Reading a nanobody interface, mutation by mutation

The target is a stretch of the ferredoxin reductase component of 3-ketosteroid-9-alpha-monooxygenase from Actinomycetes, an enzyme of bacterial steroid breakdown. The site is mostly loop, bordered by short pieces of helix and strand, and the binder is a nanobody (VHH).

Target sequence: MVVQLDGETHTVSWPRHAKLLDVLLDRGLDAPFSCREGHCGACACTLRRGKVNMEVNDVLEQQDLDEGLILACQSRPETDSVEVTYDE

Starting nanobody: EVQLVESGGGLVEAGGSLRLSCVASGLTVSTSAMAWFRQVPGQEREFVSHIWGPRGFTYYADSVKGRFTISRDNAKNAMYLQMNELKPDDTAVYYCAAAAKPPRNAQNSGNFLFWGQGTQVTVSS

Predicted starting complex, target first:
């Protein structure tokens, strides 16, 4: 997968069982979070390419989803190629 | 330069209400990660609430959930904390905090770059 964070682009491996936030933090990236439970939206980023599943989503509404927002702390990949950005 | 100025603190009886304000300059409240923390002397700053994101996503510490409401007003470039059903345990200096982008672990005061000078809230029994 590809992630844009703080003006830099990173390519990281994202296994299907793993949450996006955990992958980014394990890689040492400075990804934002707060609750890590799907309730607060602090981990939100924009999905540019691919598809994800969110386990818990108590905060993003349909207008957010239509704009491509996902919760990194709750997302697992559905597709082999995924791109996200925090720089929007 | 970034400045955050808190106001609205004071002395209030238990069960009462206060509304704190944080007016910002040098950053835009609607596009920044904004938070309230509080501190009792001899203790670390405690997370109270934060607000951020395009729709103003909110989150609260368990100790204040249901009693406090965070909000922001883009026209005034301000953030607010409405505090209802105040308890003596809510007595603290309340701080407005900001970061230009969402920090890792937004409940950790050490990850915020900009701070106000604080406003004292005292709740008497």
């Amino acid at each position: 997968m590809v992630v844009q964070l703080d003006g830099e682009t990173h390519t990281v491996s994202w296994p299907r069982h793993a949450k996006l936030l955990d992958v980014l933090l394990d890689r040492g990236l400075d990804a934002p979070f707060s609750c890590r439970e799907g309730h607060c939206g602090a981990c939100a980023c924009t999905l540019r390419r691919g598809k994800v599943n969110m386990e818990v989503n108590d905060v993003l509404e349909q207008q957010d989803l239509d704009e491509g927002l996902i919760l990194a702390c709750q997302s697992r990949p559905e597709t082999d190629s995924v791109e996200v950005t925090y720089d929007e | 330069e970034v400045q955050l100025v808190e106001s609205g603190g004071g002395l209030v009886e238990a069960g009462g209400s206060l509304r704190l304000s944080c007016v910002a300059s040098g950053l835009t409240v609607s596009t920044s990660a904004m938070a309230w923390f509080r501190q009792v002397p001899g203790q670390e700053r405690e997370f109270v609430s934060h607000i951020w994101g395009p729709r103003g996503f909110t989150y609260y510490a368990d100790s204040v959930k249901g009693r406090f409401t965070i909000s922001r007003d883009n026209a005034k470039n301000a953030m607010y904390l409405q505090m209802n059903e105040l308890k003596p345990d809510d007595t603290a200096v309340y701080y407005c905090a900001a970061a230009a982008k969402p920090p890792r672990n937004a409940q950790n005061s050490g990850n915020f770059l900009f701070w106000g000078q604080g406003t004292q809230v005292t709740v008497s029994s």

Residues are numbered sequentially along each chain, without an antibody numbering scheme. At the outset, the nanobody's CDR3 lies along the target's D30 to S34 and reaches D6, while its CDR2 covers C35, C40 to A42, and the run from V59 to D64.

Every structure and outcome here comes from computation rather than experiment, so any statement about binding is a prediction. Each design adds mutations to the best one so far, the incumbent, and is compared with it. Mutations always belong to the nanobody.

1. What does R104->K, an exchange of positive side chains in CDR3, do? The design scores about level with the incumbent, which stays. R104 forms a salt bridge with the target's D30 and rests against its F33, whereas lysine keeps only the F33 contact. That salt bridge therefore seems to contribute little.

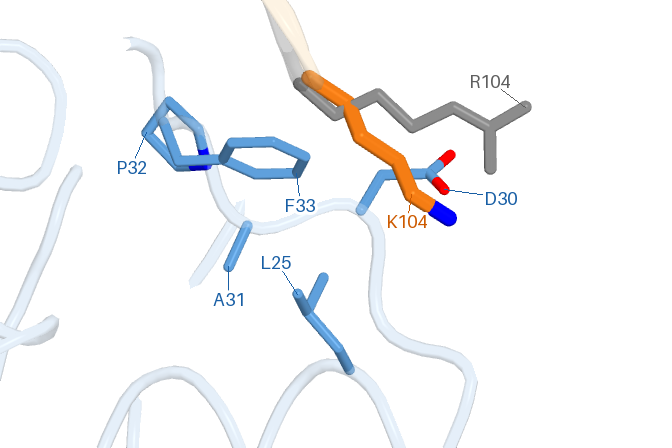
R104->K beside the target's D30 and F33, with the old side chain gray, the new one orange and target residues blue. Each close-up shows one of several predicted models, with close polar atoms joined by dashes; the text goes by what most predictions agree on, which may be fewer bonds.

2. How does P103->A, one step earlier in CDR3, fare? It scores below the incumbent and is dropped. P103 makes a backbone hydrogen bond with the target's F33, but the alanine design cannot be placed reliably on the target. Proline restricts the backbone, so removing it may loosen the loop in this particular sequence.

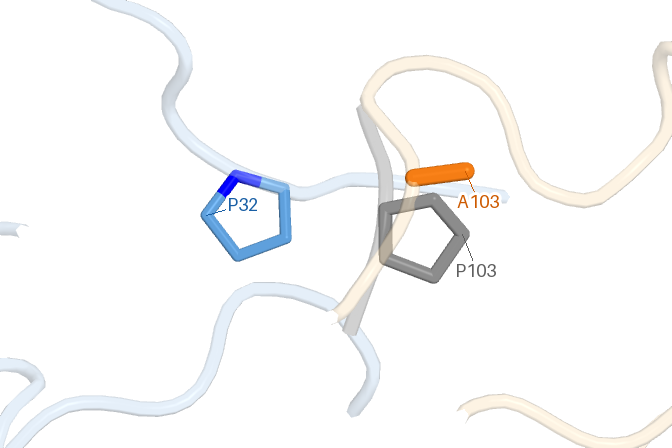
P103->A near the target's P32.

3. What happens with F57->W/P103->A, which adds a CDR2 mutation to that alanine? The pair roughly ties with the incumbent and is not kept. F57 touches the target's G41, V59, L60 and D64, and the larger tryptophan also reaches A44 and L69. A103 loses the backbone bond and only grazes the target's P32 and F33, while contact with its A42 passes from the nanobody's W52 to P102. Since the alanine alone scores lower, the tryptophan appears to compensate, plausibly by covering more nonpolar surface.

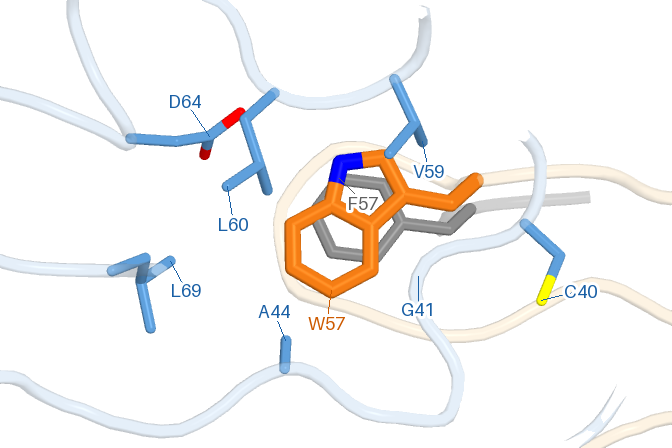
F57->W among the target's G41, A44, V59, L60, D64 and L69.

4. Where does R55->G/F112->Y, with mutations in CDR2 and CDR3, land? Below the incumbent, so neither is retained. R55 lies against the target's E61, Q63 and D64 and forms salt bridges with both acids, while F112 has no lasting contact. The new design yields no trustworthy pose. Taking a positive charge away from an acidic patch is the likelier cause, though the mutations are not tested separately.

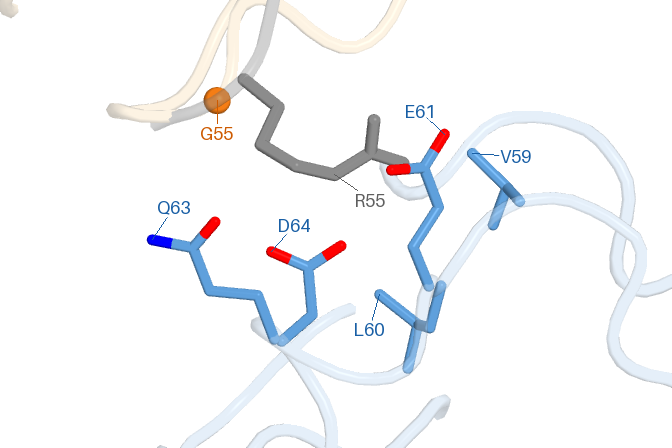
R55->G by the target's E61, Q63 and D64.

5. And F57->W/A100->P, which pairs the tryptophan with a proline in CDR3? This design scores above the incumbent and replaces it, carrying both mutations forward. W57 again extends to the target's A44 and L69, though here it lets go of D64, and the nanobody's R55 trades its salt bridge with E61 for one with E67. Position 100 makes no steady contact before or after. The broader ring fits the lesson of design 3, but the proline may also contribute by stiffening the loop.

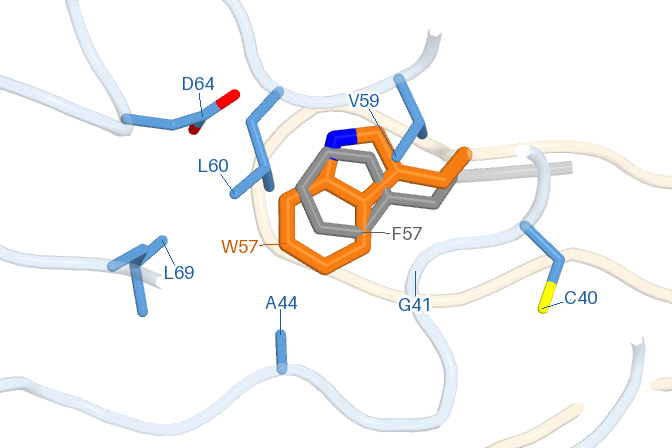
F57->W with the target's G41, A44, V59, L60 and L69.

6. What comes of W52->R/Q107->L, one mutation in each of those loops? The score falls far below the incumbent's, and both are discarded. W52 lies on the target's S34, G41 and A42 and hydrogen-bonds to the backbone of C40, while Q107 hydrogen-bonds to S34. No dependable pose emerges afterward. Arginine puts a charge against small, uncharged residues and leucine cannot make glutamine's side-chain bond, so either could be responsible.

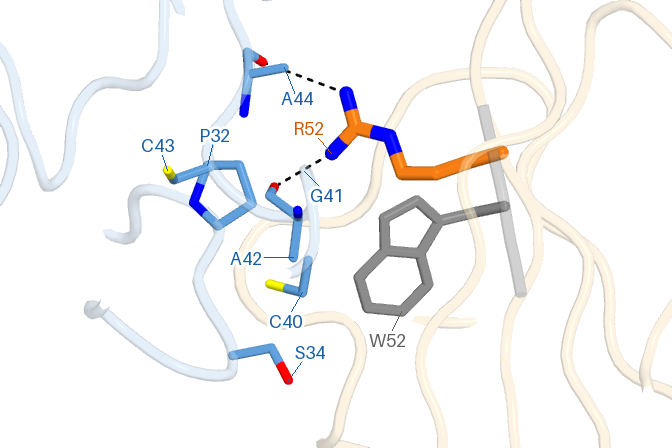
W52->R near the target's S34, C40, G41 and A42.

7. How does an aromatic ring in CDR3, P102->Y, compare? It scores below the incumbent, which remains. Proline only brushes the target's P32 and A42, and tyrosine settles against both. However, the nanobody's P103 loses its backbone bond with the target's F33, and R55 leaves Q63. Closer packing at one position may be paid for by a shift in the loop around it.

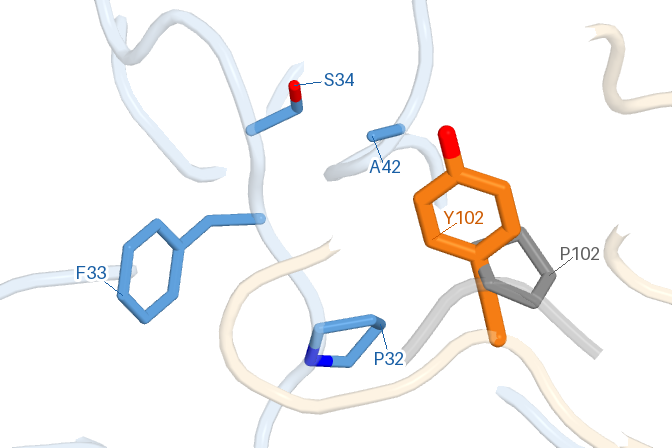
P102->Y next to the target's P32 and A42.

8. What about P102->E/R104->Y, both in CDR3? This pair scores below the incumbent and is set aside. E102 presses against the target's P32 and A42, and Y104 adds L25 and D30 to the arginine's contact with F33. Meanwhile the nanobody's H50 leaves C40, W52 leaves A42, and P103 again loses its backbone bond. That recurring loss points toward position 102, although the tyrosine's share is unknown.

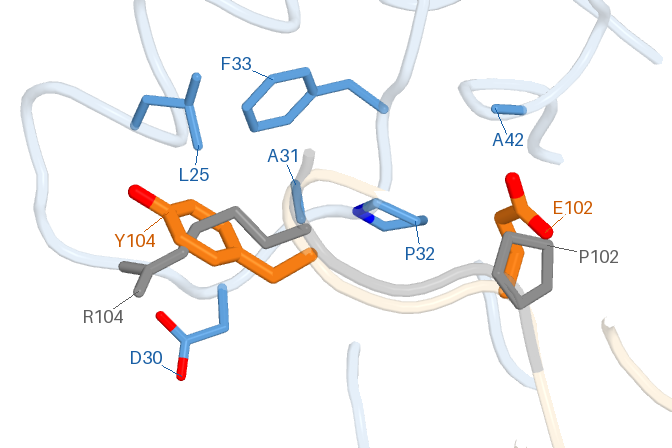
P102->E/R104->Y with the target's L25, D30, P32, F33 and A42.

9. What do two nonpolar side chains in CDR3, R104->L/Q107->F, bring? A score far below that of the incumbent, which holds its place. R104 had rested on the target's F33 and Q107 had bonded to S34, but the new complex is too uncertain to read. As in design 6, a steep fall accompanies the replacement of Q107, suggesting that its polar amide matters without proving it.

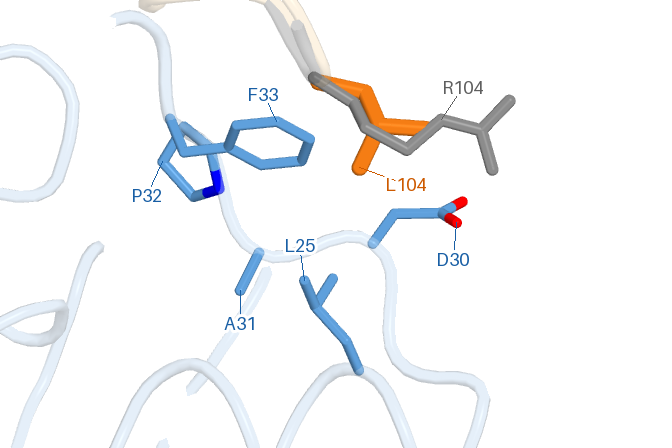
R104->L near the target's D30, A31, P32 and F33.

10. How does Y59->I/A106->Y, removing a tyrosine from CDR2 and adding one to CDR3, turn out? It scores far below the incumbent and goes no further. Y59 covers the target's C35, H39 and C40, and A106 makes a backbone bond with its F33. The mutant has no credible placement. Isoleucine may be too short to cover that surface, or tyrosine too bulky where the backbones meet.

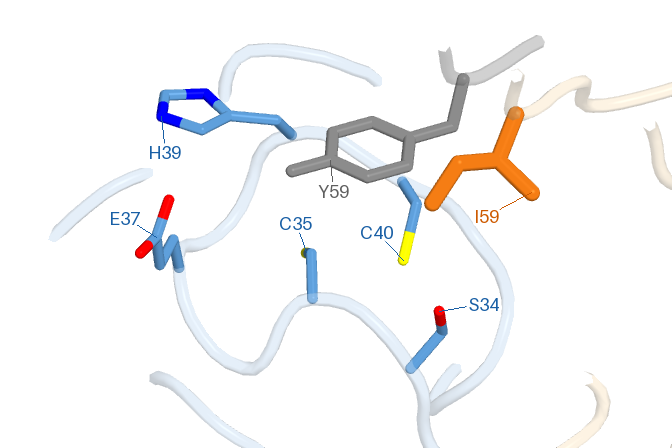
Y59->I by the target's C35, H39 and C40.

11. What is the effect of P102->L/N105->H in CDR3? The design scores below the incumbent and is not adopted. H105 preserves asparagine's packing and backbone bond with the target's F33, and L102 sits against P32 and A42. The nanobody's R55 switches from E67 back to E61 and bonds to Q63, and R104 reaches L25, but H50 leaves C40 and P103 loses its backbone bond. Aromatic, acidic and aliphatic replacements for P102 now share that last loss, so the proline probably helps shape the loop.

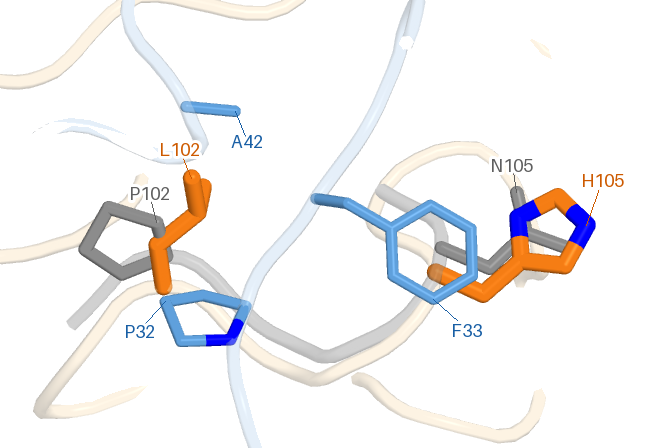
P102->L/N105->H beside the target's P32, F33 and A42.

12. Where does Y59->V/R104->K, spanning CDR2 and CDR3, end up? Far below the incumbent, so it is dropped. With no reliable pose, neither Y59's hold on the target's C35, H39 and C40 nor R104's on F33 can be traced to the new residues. Lysine made little difference in design 1, albeit in the starting sequence, so suspicion falls on the valine. Together with design 10, this suggests that short branched side chains cannot stand in for Y59.

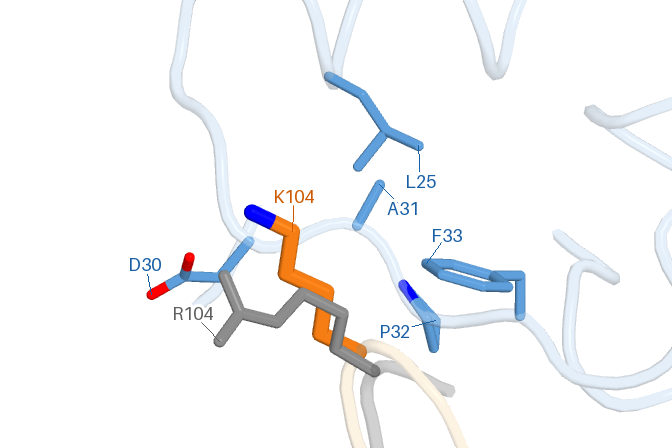
R104->K near the target's D30, P32 and F33.

13. What happens when two earlier CDR3 mutations meet in P103->A/R104->L? The combination scores above the incumbent and takes over, so both are kept. L104 packs against the target's D30 and makes backbone bonds with its A31 and F33, where arginine had only packed on F33. The nanobody's positions 103 and 105 give up their backbone bonds, with A103 just skimming D30 and P32, while H50 leaves C40 and W52 leaves A42. The loop seems to pair with the target in a new way, and neither mutation can claim that alone. Leucine's presence here also strengthens the case against Q107->F in design 9.

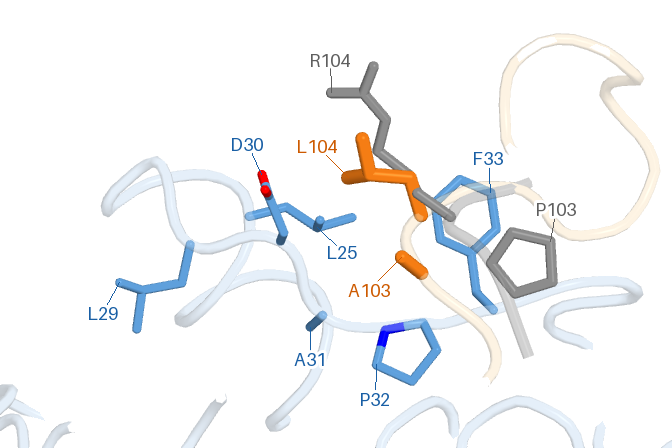
P103->A/R104->L along the target's D30, A31, P32 and F33.

14. What does A33->F, in the nanobody's CDR1, do? It scores above the incumbent and becomes the new one. Neither side chain touches the target consistently, so direct contacts do not explain the gain. Elsewhere, the nanobody's H50 regains the target's C40 and P102 packs against A42, hinting that the ring supports the neighboring loops.

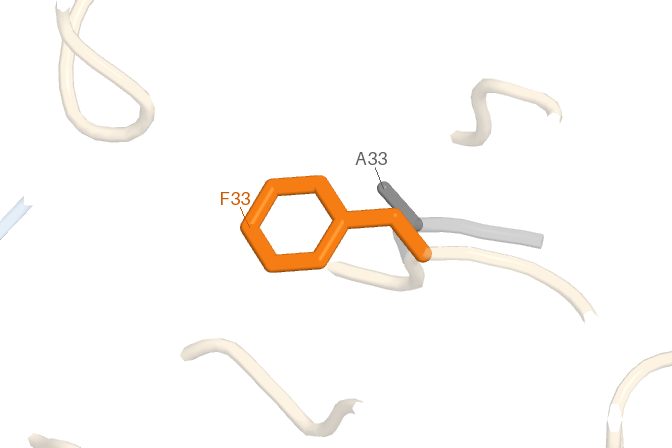
A33->F in the nanobody, with no target residue close enough to be drawn.

15. How does K101->L/L104->I, both in CDR3, compare? It scores below the incumbent, and neither mutation stays. L101 loses lysine's salt bridge with the target's D6. I104 keeps the D30 contact and the backbone bond with the target's F33, but loses the bond with A31. The nanobody's own F33 now touches A42, which evidently does not make up the difference. Either the missing charge or isoleucine's branching near the backbone could be the cause.

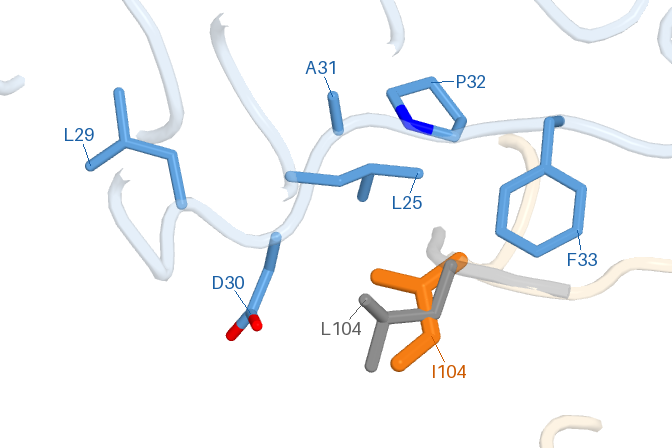
L104->I beside the target's D30, A31 and F33.

16. And two smaller CDR3 residues, A103->G/L104->S? The score is essentially unchanged, and the incumbent stands. S104 still touches the target's D30 and hydrogen-bonds to the backbone of A31, while the backbone bond with the target's F33 passes from position 104 to the nanobody's G103 and N105. W57 loses a hydrogen bond it makes to D64 in the incumbent, and P102 leaves P32. Backbone pairing may matter more here than a large nonpolar side chain.

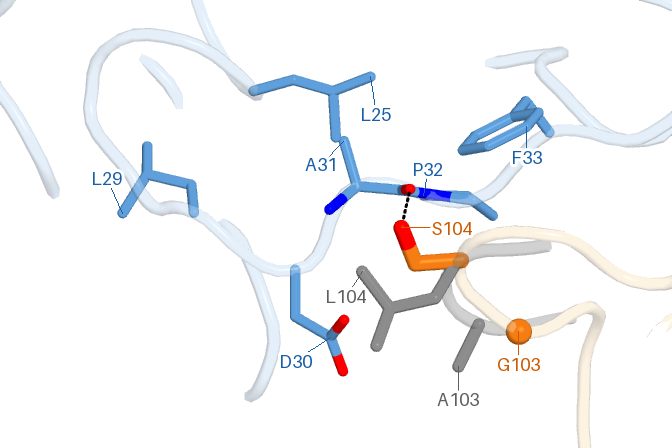
A103->G/L104->S along the target's D30, A31, P32 and F33.

17. What does a positive charge in CDR2, W57->R, bring? The design scores below the incumbent and is not kept. Tryptophan spans the target's G41, A44, V59, L60, D64 and L69 and hydrogen-bonds to D64. Arginine forms a salt bridge with D64 but packs only against V59, and the nanobody's R55 slips off Q63. The charge pair apparently cannot replace broad coverage of a largely nonpolar patch.

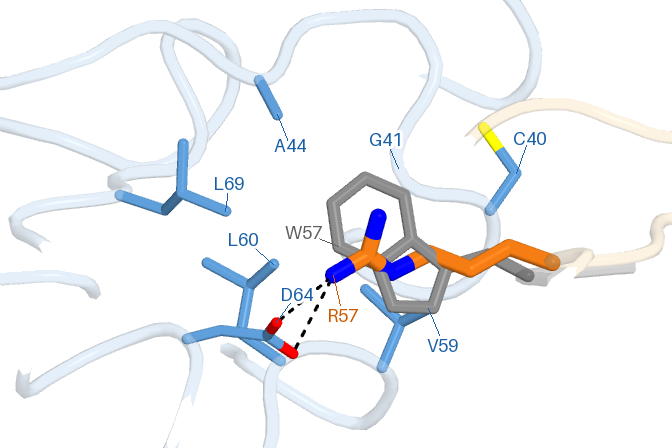
W57->R with the target's G41, A44, V59, L60, D64 and L69.

The best design overall is design 14, which carries A33->F/F57->W/A100->P/P103->A/R104->L. It scores far above the starting nanobody, though its predicted interface is only moderately confident.

Final nanobody: EVQLVESGGGLVEAGGSLRLSCVASGLTVSTSFMAWFRQVPGQEREFVSHIWGPRGWTYYADSVKGRFTISRDNAKNAMYLQMNELKPDDTAVYYCAAAPKPALNAQNSGNFLFWGQGTQVTVSS

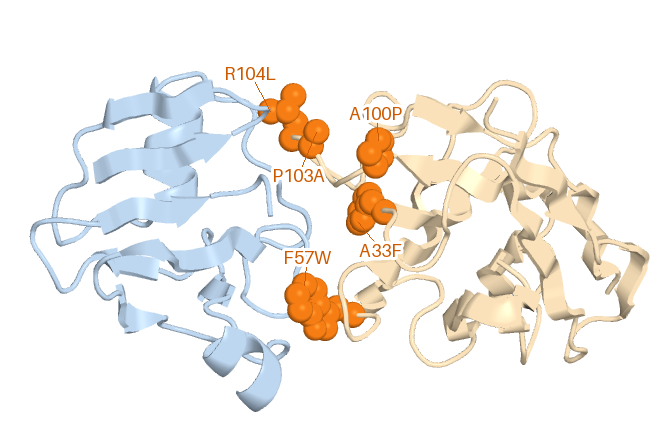
The whole final complex, with the target pale blue, the nanobody pale orange and the side chains that differ from the start as orange spheres.

What does this target want from a binder? In CDR2, the predictions favor a broad aromatic ring at 57, with tryptophan covering the target's patch from G41 and A44 to V59, L60 and L69. They also appear to favor a positive R55 facing the target's D64 and E67, and an aromatic Y59 over its C35 and C40. The nanobody's H50 and Q107 supply hydrogen bonds to the target's S34, although H50 is never varied and Q107 changes only alongside other residues.

In CDR3, the predictions favor a loop that pairs its backbone with the target's A31 and F33, through L104 and A106 in the best design, with N105 resting on the target's F33. Proline at 102 appears to support that shape, and K101 offers a charge to the target's D6. Position 104 need not be charged: leucine and serine both serve after a small residue at 103. Away from direct contact, phenylalanine at the nanobody's position 33 is favored, and P100 is at least compatible.

The computed results argue against arginine at 57 and larger side chains at 102. With less certainty, because the mutations come in pairs, they also discourage removing the charge at 55 or 101, shortening Y59, making 107 nonpolar, charging 52 or enlarging 106.